Target, a GNAT family acetyltransferase from Streptococcus: MLISNGDMEKRPVRLLSKEYKKVKKLYESAFPAYERLPYLPLVLLATRKNTHFDAYYDGDTFCGFTYSVMSKEAVYILFLAVNDVHRGKGYGSAILEDFKERAGQRALVLTIEPLESDAKNYDERLKRLTFYERNGFKATPYTYHEGKEYYTVLATHDHLDEKELETLFKRAICYMVPVKLTK

Starting design, a 67-residue minibinder: GEEAEIERRAYVRMARRAILIAEGEAEIEDPEDVRELVRLYLIFVAEHSGDDPDLQRRAREAAERLA

Backbone model:
């Protein structure tokens, strides 16, 4: 852990902000097209009270971004990406520490591509899973479905209510994508 | 390319889903926060879907429903 969460500045990603283009570029390089939602709707949805679309800075250095939706029970991190040139400096863990502080007693929840031995990007999936496990996440019994895409749900807490979690996932994207949880 | 086509199809899927929300065909637990954002997105779709006149017309009509 090279940097504490108290050292990083957050700047919201807004239409007509300088963060808009910076974050768009990282979003498109960090996530394959099949995982991405259209960028403009994400920016529009982030005007909601409980939605946070933030660029992270260490001084003048753009480190990464997050997209998250918060409820009373949980904090859903839809996207987290660290700038490629700054990987290995602890920025990812620092961002997650920031979320843990802000979440209080709430669970942090997110989705990752499942670890499947025949996946073309198996090594990338394993690195992502390992990163989250080191930061206090563990697999839940839930699978997140978005059309034919499916993802493992990870969380920092046990015993998440399925209905509440499904509602959070659906509200995170304004019900604009069909979402289903299964066990 | 292939990536642009995947993004275009995602755009159309979200637009069609937003239309269903506007038409009252989707289950929504807290419609006030969603309503205005869905409306704004549908206005954007109507302005930027000239290559798909049916989608453009449907988006415009759906946005008007939410006005």
């Amino acid at each position: 852990m090279l940097i504490s969460n108290g050292d990083m500045e957050k700047r919201p990603v807004r239409l007509l902000s300088k963060e808009y283009k910076k974050v768009k570029k990282l979003y498109e390089s960090a996530f394959p097209a099949y995982e991405r939602l259209p960028y403009l709707p994400l920016v529009l949805l982030a005007t909601r009270k409980n939605t946070h679309f933030d660029a992270y800075y260490d001084g003048d250095t753009f480190c990464g971004f997050t997209y998250s939706v918060m409820s009373k029970e949980a904090v859903y991190i839809l996207f987290l990406a660290v700038n490629d040139v700054h990987r290995g400096k602890g920025y990812g863990s620092a961002i997650l520490e920031d979320f843990k502080e802000r979440a209080g007693q709430r669970a942090l929840v997110l989705t990752i591509e499942p670890l499947e031995s025949d996946a073309k990007n198996y090594d990338e999936r394993l690195k992502r899973l390992t990163f989250y496990e080191r930061n206090g996440f563990k697999a839940t019994p839930y699978t997140y479905h978005e059309g034919k895409e499916y993802y493992t749900v990870l969380a920092t807490h046990d015993h998440l209510d399925e209905k509440e979690l499904e509602t959070l996932f659906k509200r995170a994207i304004c019900y604009m994508v069909p979402v289903k949880l299964t066990k | 390319g292939e990536e642009a086509e995947i993004e275009r199809r995602a755009y159309v899927r979200m637009a069609r889903r937003a239309i269903l929300i506007a038409e009252g065909e989707a289950e929504i637990e807290d419609p006030e926060d969603v309503r205005e954002l869905v409306r704004l997105y549908l206005i954007f779709v109507a302005e930027h879907s000239g290559d798909d006149p049916d989608l453009q017309r449907r988006a415009r009509e759906a946005a008007e429903r939410l006005a």

The site has a hydrophobic centre formed by target Pro38, Leu40, Pro41, Leu44 and Leu45 and a loop carrying Cys174, Tyr175 and Met176. It also includes the charged target residues Glu28, Arg36, Arg48, Lys49 and Arg171. The binder engages it through helix 1, helix 2 and the connecting loop. All structures and outcomes are computed predictions, not measurements. Each round mutates the parent, the best design so far.

In round 1, our model estimates that I28V leaves binding about the same. In the binder loop, valine rests against target Tyr175 as isoleucine does, although binder Asp30 loses its salt bridge to target Arg171. The starting design remains the parent.

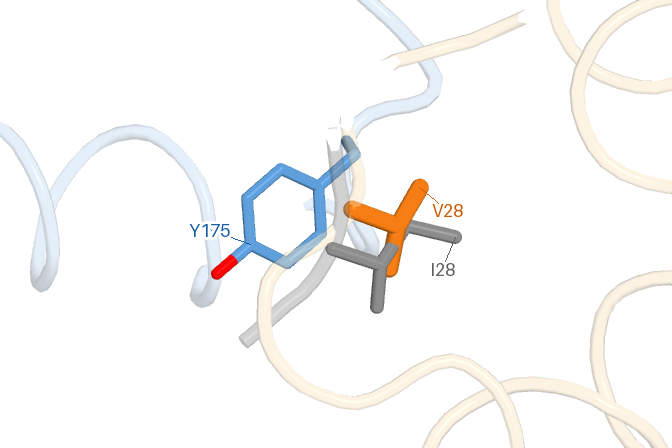
I28V beside target Tyr175, with the old side chain gray, the new one orange and the target blue. Dashes in these pictures mark polar contacts in a single prediction; the discussion ignores those that don't recur across predictions.

In round 2, E7D should, in silico, lower affinity. Glu7, on binder helix 1, forms a salt bridge with target Arg36 despite lying near the like-charged target Glu28. Aspartate may be too short to make that bridge, but the variant cannot be placed reliably, so its contacts are unknown. The parent is kept.

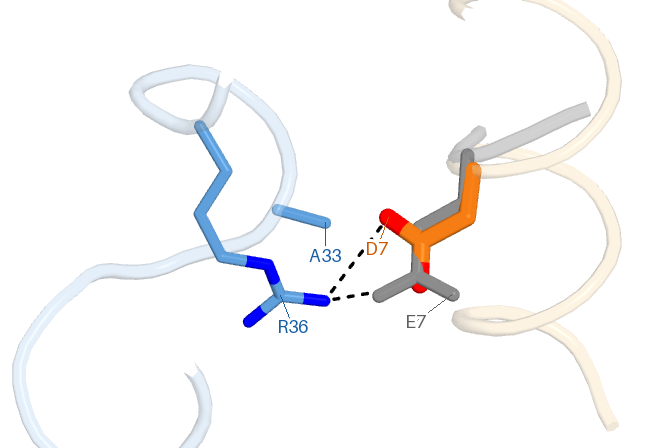
E7D with target Ala33 and Arg36.

Once I28V+Y41F+F44H is introduced in round 3, the design is predicted to bind more tightly. On binder helix 2, Phe41 keeps the tyrosine's contacts with target Pro41 and Met176, and His44 stays against target Leu40. Binder Met14 gains target Val177, and the loop behaves as in round 1. Since I28V alone is neutral, the benefit probably comes from one or both helix 2 mutations, though the contacts do not show how. All three are carried forward.

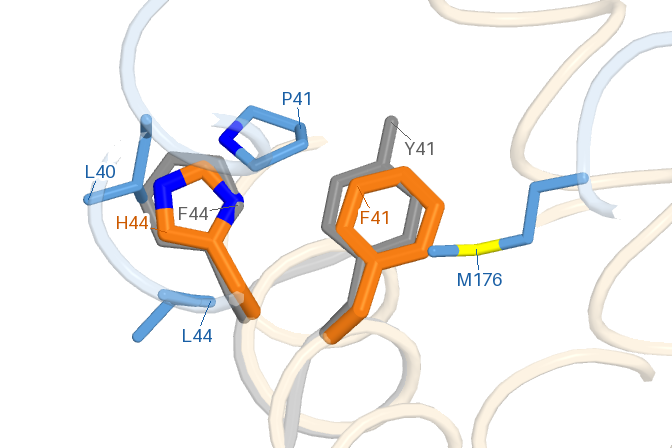
Y41F and F44H with target Leu40, Pro41, Leu44 and Met176.

For round 4, the model estimates that M14W+R17L+L37I diminishes binding. On binder helix 1, Leu17 still touches target Met176 but cannot replace the arginine's hydrogen bond to the backbone of target Tyr175. Binder Trp14 trades target Pro38 and Val177 for Pro41 and Cys174, while Ile37 on helix 2 trades target Cys174 for Leu44. The missing hydrogen bond and the bulky tryptophan are both plausible costs. The parent stands.

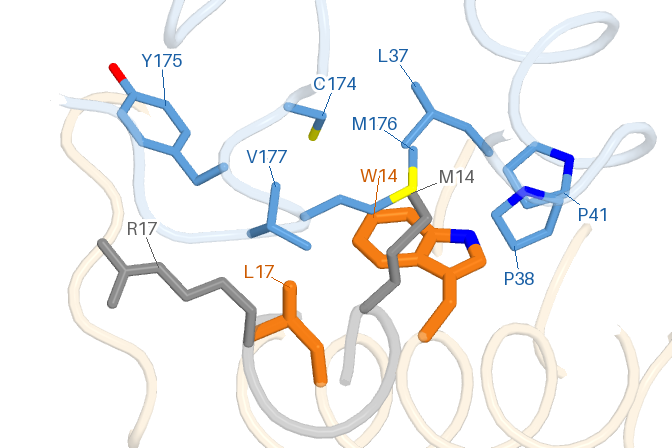
M14W and R17L with target Pro38, Pro41 and Cys174 to Val177.

In silico, L37P in round 5 should raise affinity greatly. Proline on binder helix 2 meets the same target residues as leucine, namely Leu45, Arg48 and Cys174, so the contacts do not explain the gain. Its compact, rigid ring may allow the helix to sit more closely. This variant becomes the parent.

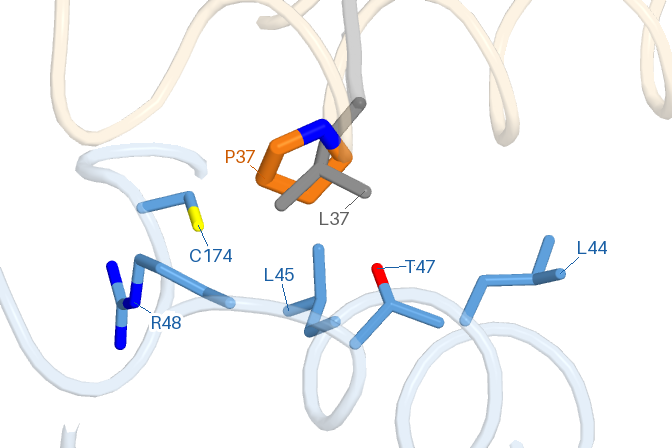
L37P with target Leu44, Leu45, Arg48 and Cys174.

With E3M+E7A+R17E in round 6, the design is expected to become a much weaker binder. Binder Glu3, early in helix 1, holds the parent's salt bridge to target Arg36, whereas Met3 only grazes target Ala33 and Ala7 has no lasting partner. Binder Glu17 keeps target Met176 but loses Val177 and the hydrogen bond to the Tyr175 backbone. Removing polar anchors at two points along the helix probably contributes, and the variant is dropped.

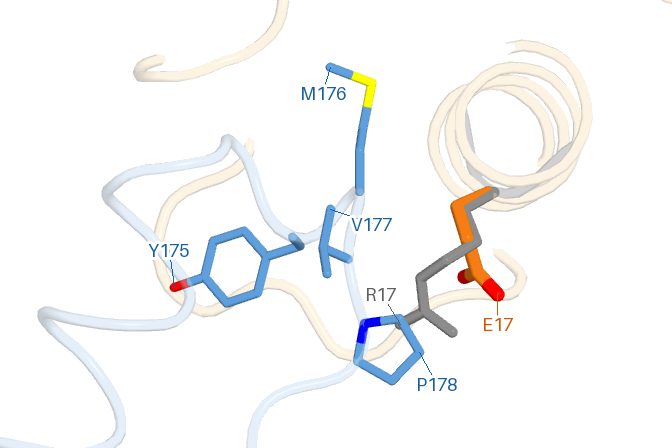
R17E with target Tyr175 to Pro178.

In round 7, the model estimates that M14G sharply diminishes binding. Binder Met14 lies against target Pro38 and Met176, while glycine makes no stable contact. Binder Tyr11 and Ala18 also lose their respective contacts with those two residues. Glycine likely leaves a gap and may destabilize helix 1. The parent is retained.

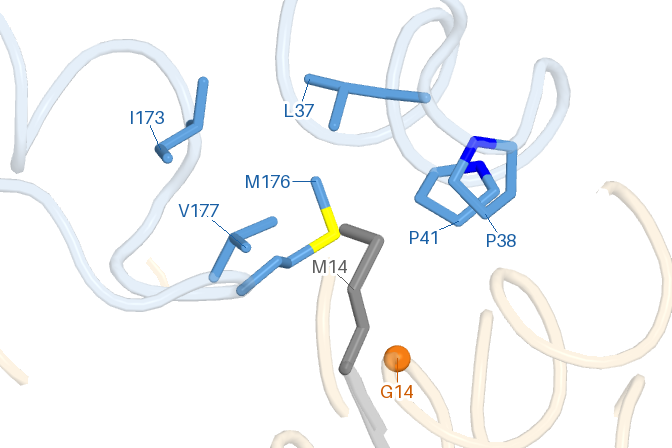
M14G with target Pro38, Pro41, Met176 and Val177.

In round 8, E3S+A18I+F41L should greatly lower computed affinity. Binder Ser3 gives up target Ala33 and replaces the salt bridge to Arg36 with a hydrogen bond. On helix 1, binder Ile18 only brushes target Met176, against which alanine packs. Binder Leu41 adds target Leu45, but binder Pro37 loses it, and binder Asp33 loses its salt bridge to target Arg48. New contacts elsewhere apparently fail to compensate, and the parent is unchanged.

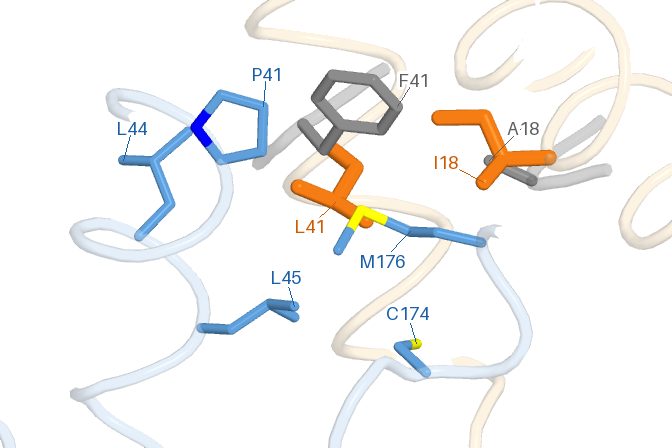
F41L and A18I with target Pro41, Leu44, Leu45, Cys174 and Met176.

Once A18F is introduced in round 9, predicted binding becomes tighter. Binder Ala18 reaches only target Met176, whereas phenylalanine spans target Pro41, Leu45 and Cys174. The ring appears to fill hydrophobic space between the target's helix and loop, outweighing the contacts that binder Ile21 and Val28 lose with target Tyr175. A18F is carried forward.

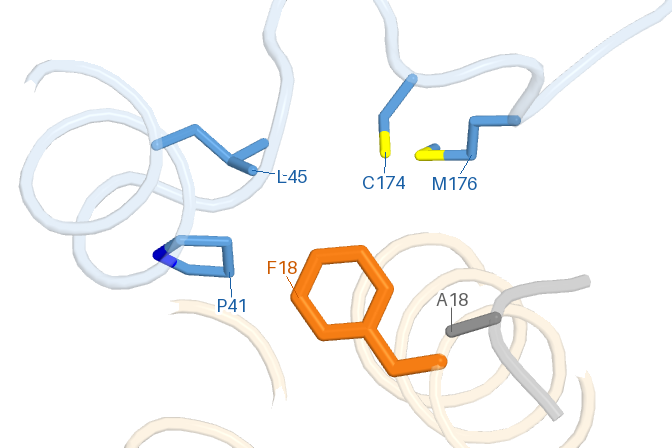
A18F with target Pro41, Leu45, Cys174 and Met176.

For round 10, our model estimates that M14A+R17K+A26L boosts binding. Binder Ala14 keeps target Met176 while giving up Pro38 and Pro41. Binder Lys17 settles against target Met176, where the parent's Arg17 only skims the target loop. In the binder loop, Leu26 reaches target Tyr175, which alanine does not, and Val28 regains that contact. Fuller coverage of the target loop is a likely benefit, though no single mutation can be credited. All three enter the parent.

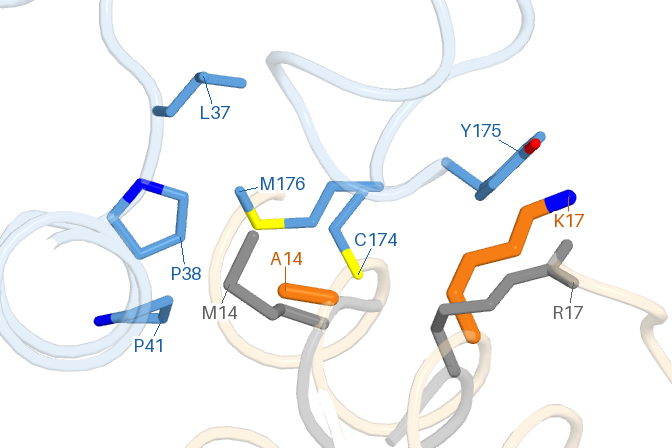
M14A and R17K with target Pro38, Pro41 and Cys174 to Met176.

In silico, A14I+D33Q+H44F in round 11 should lower affinity substantially. Binder Ile14 adds target Pro38, but nearby binder Ala10, Lys17 and Phe18 lose target Pro38, Met176 and Leu45, respectively, which suggests crowding. On helix 2, binder Gln33 keeps the hydrogen bond to the backbone of target Lys49 but no longer lies against Arg48 and Lys49. Binder Phe44 touches target Leu40 as histidine does. The variant is set aside.

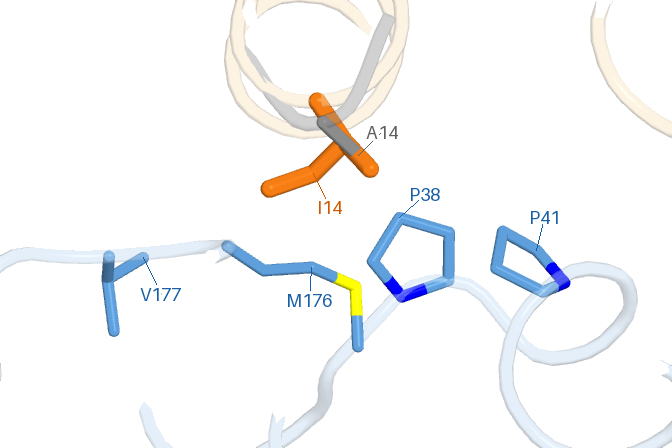
A14I with target Pro38, Pro41, Met176 and Val177.

With K17L in round 12, the design is predicted to become a weaker binder. Both side chains contact target Met176, and binder Arg13 even gains a hydrogen bond to its backbone, so the contacts leave the decline unexplained. A long, positively charged side chain may suit this position better. Lys17 stays.

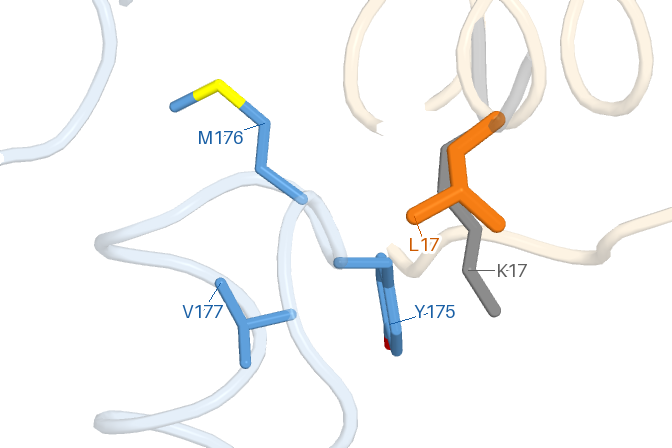
K17L with target Tyr175, Met176 and Val177.

In round 13, the model estimates that E7L+A14I+P37Y strongly diminishes binding. In the parent, binder Glu7 pairs with target Arg36, binder Ala14 touches target Met176, and binder Pro37 sits on target Leu44 and Leu45. The variant has no dependable binding geometry, so lost charge pairing and excess bulk are only possible explanations. The parent is kept.

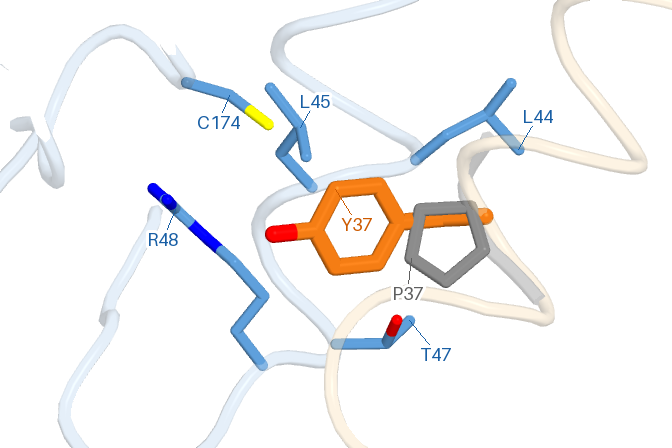
P37Y, laid onto the parent's pose, with target Leu44, Leu45, Arg48 and Cys174.

In round 14, L40I should not appreciably alter modelled affinity. Either isomer on binder helix 2 contacts target Leu44, suggesting that branching matters little here. Binder Leu40 is retained.

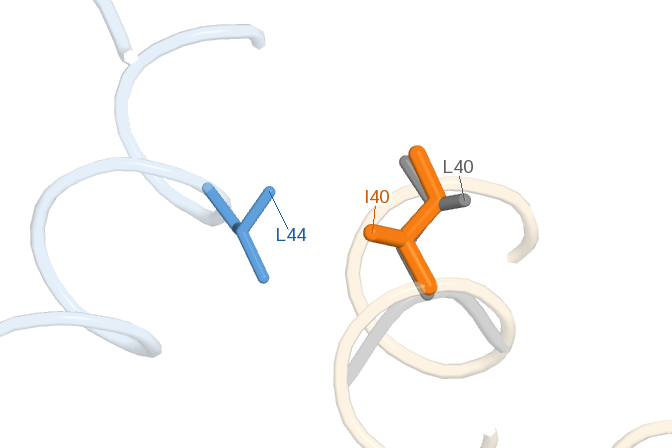
L40I with target Leu44.

Once F18M+I21M+V34D is introduced in round 15, expected binding becomes weaker. Binder Met18 keeps target Cys174 and Met176 but lacks the ring's contacts with Pro41 and Leu45. Binder Met21 engages target Cys174 more fully. Binder Asp34, on helix 2, forms salt bridges with target Arg48 and Arg171, while binder Glu29 loses its own bridge to Arg171. The new charge pairs seem not to repay the lost packing, and the parent stands.

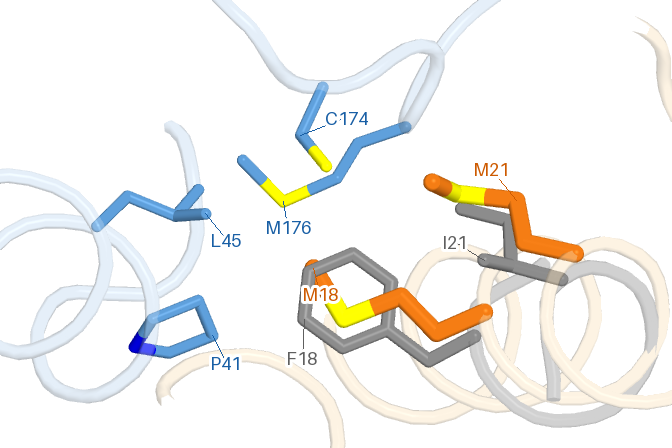
F18M and I21M with target Pro41, Leu45, Cys174 and Met176.

For round 16, our model estimates that Y11W+R13I+D33I greatly diminishes binding. Positions 11 and 13 on binder helix 1 make only marginal contact before and after. Binder Ile33 keeps target Arg48 but loses Lys49, including the backbone hydrogen bond, and binder Glu3 loses its bridge to target Arg36. The contacts point toward D33I, although it is not tested alone. None of the mutations is kept.

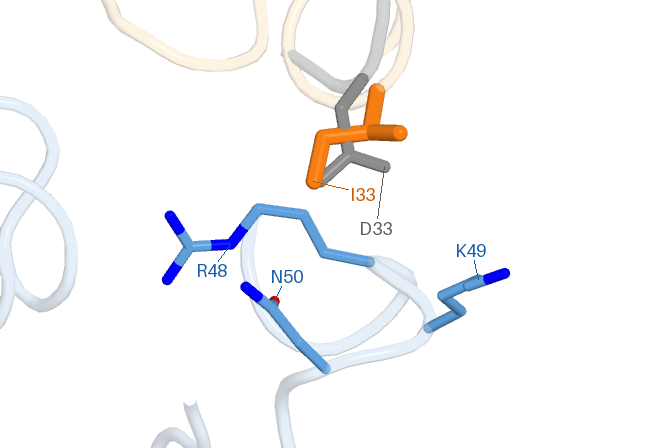
D33I with target Arg48, Lys49 and Asn50.

In silico, E7Y+F18Y+D33S in round 17 should lower affinity sharply. Binder Tyr7 touches target Pro38 in place of the salt bridge to Arg36. Binder Tyr18 loses target Pro41 and Leu45, perhaps because its hydroxyl suits that nonpolar surface poorly. Binder Ser33 loses target Lys49 and scarcely reaches Arg48. These costs cannot be separated, and the parent is retained.

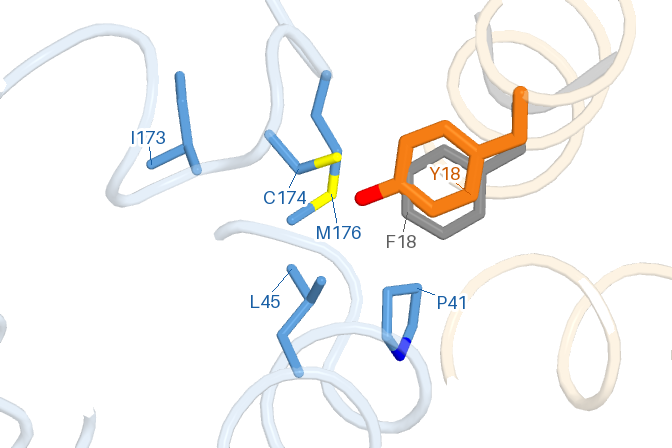
F18Y with target Pro41, Leu45, Cys174 and Met176.

With E7R+R13F+I21M in round 18, the design is predicted to bind more weakly. Binder Arg7 places a positive charge beside target Arg36, replacing a salt bridge with likely repulsion. Binder Phe13 lies against target Met176 and Pro178, and binder Met21 against target Cys174 and Tyr175. However, binder Lys17 loses target Met176, and binder Phe18 loses target Pro41 and Leu45. The variant is not adopted.

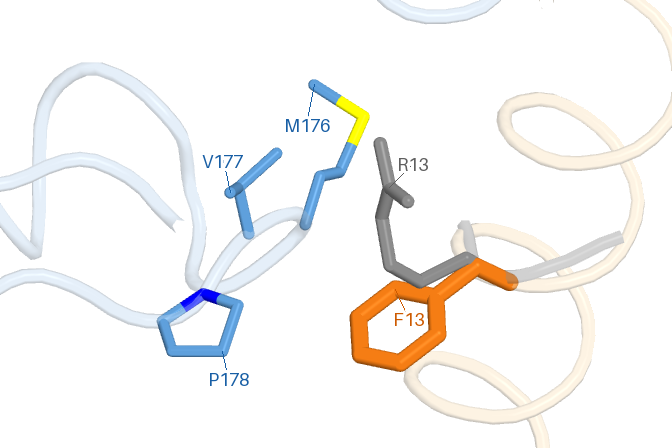
R13F with target Met176, Val177 and Pro178.

The best design overall is that of round 10, which carries M14A+R17K+A18F+A26L+I28V+L37P+Y41F+F44H. It is predicted to bind far better than the start, with a confidently modelled interface.

Its sequence: GEEAEIERRAYVRAARKFILIAEGELEVEDPEDVREPVRLFLIHVAEHSGDDPDLQRRAREAAERLA

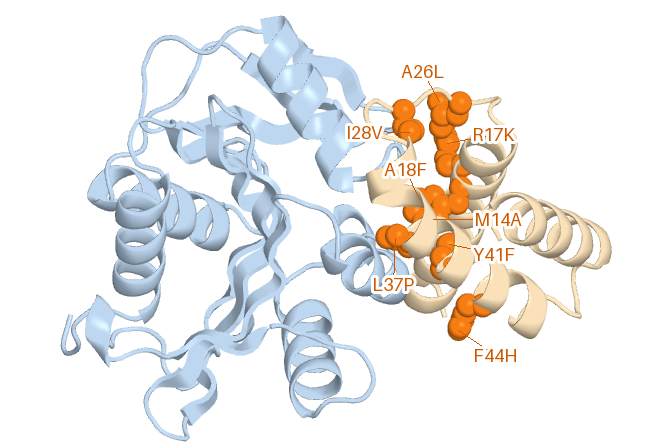
The final complex, with the target pale blue, the binder pale orange and side chains that differ from the start as orange spheres.

The predictions favor a binder that covers this target's hydrophobic centre with closely fitting side chains. The clearest evidence is for binder Phe18, which spans target Pro41, Leu45, Cys174 and Met176, and binder Pro37, against target Leu44 and Leu45. Binder Ala14 on target Met176, Leu26 on target Tyr175, and Phe41 and His44 on target Leu40 are supported only in combination. Binder position 28 accepts isoleucine or valine, and position 40 leucine or isoleucine.

Around that centre, the predictions favor binder Glu3 and Glu7 facing target Arg36, binder Asp33 at target Arg48 and Lys49, and lysine over leucine at binder position 17. They disfavor glycine at binder position 14 and aspartate at 7. On the less direct evidence of combined mutations, they also argue against tryptophan or isoleucine at 14, tyrosine at 37, replacing Phe18, and removing the acidic side chains at 3, 7 and 33.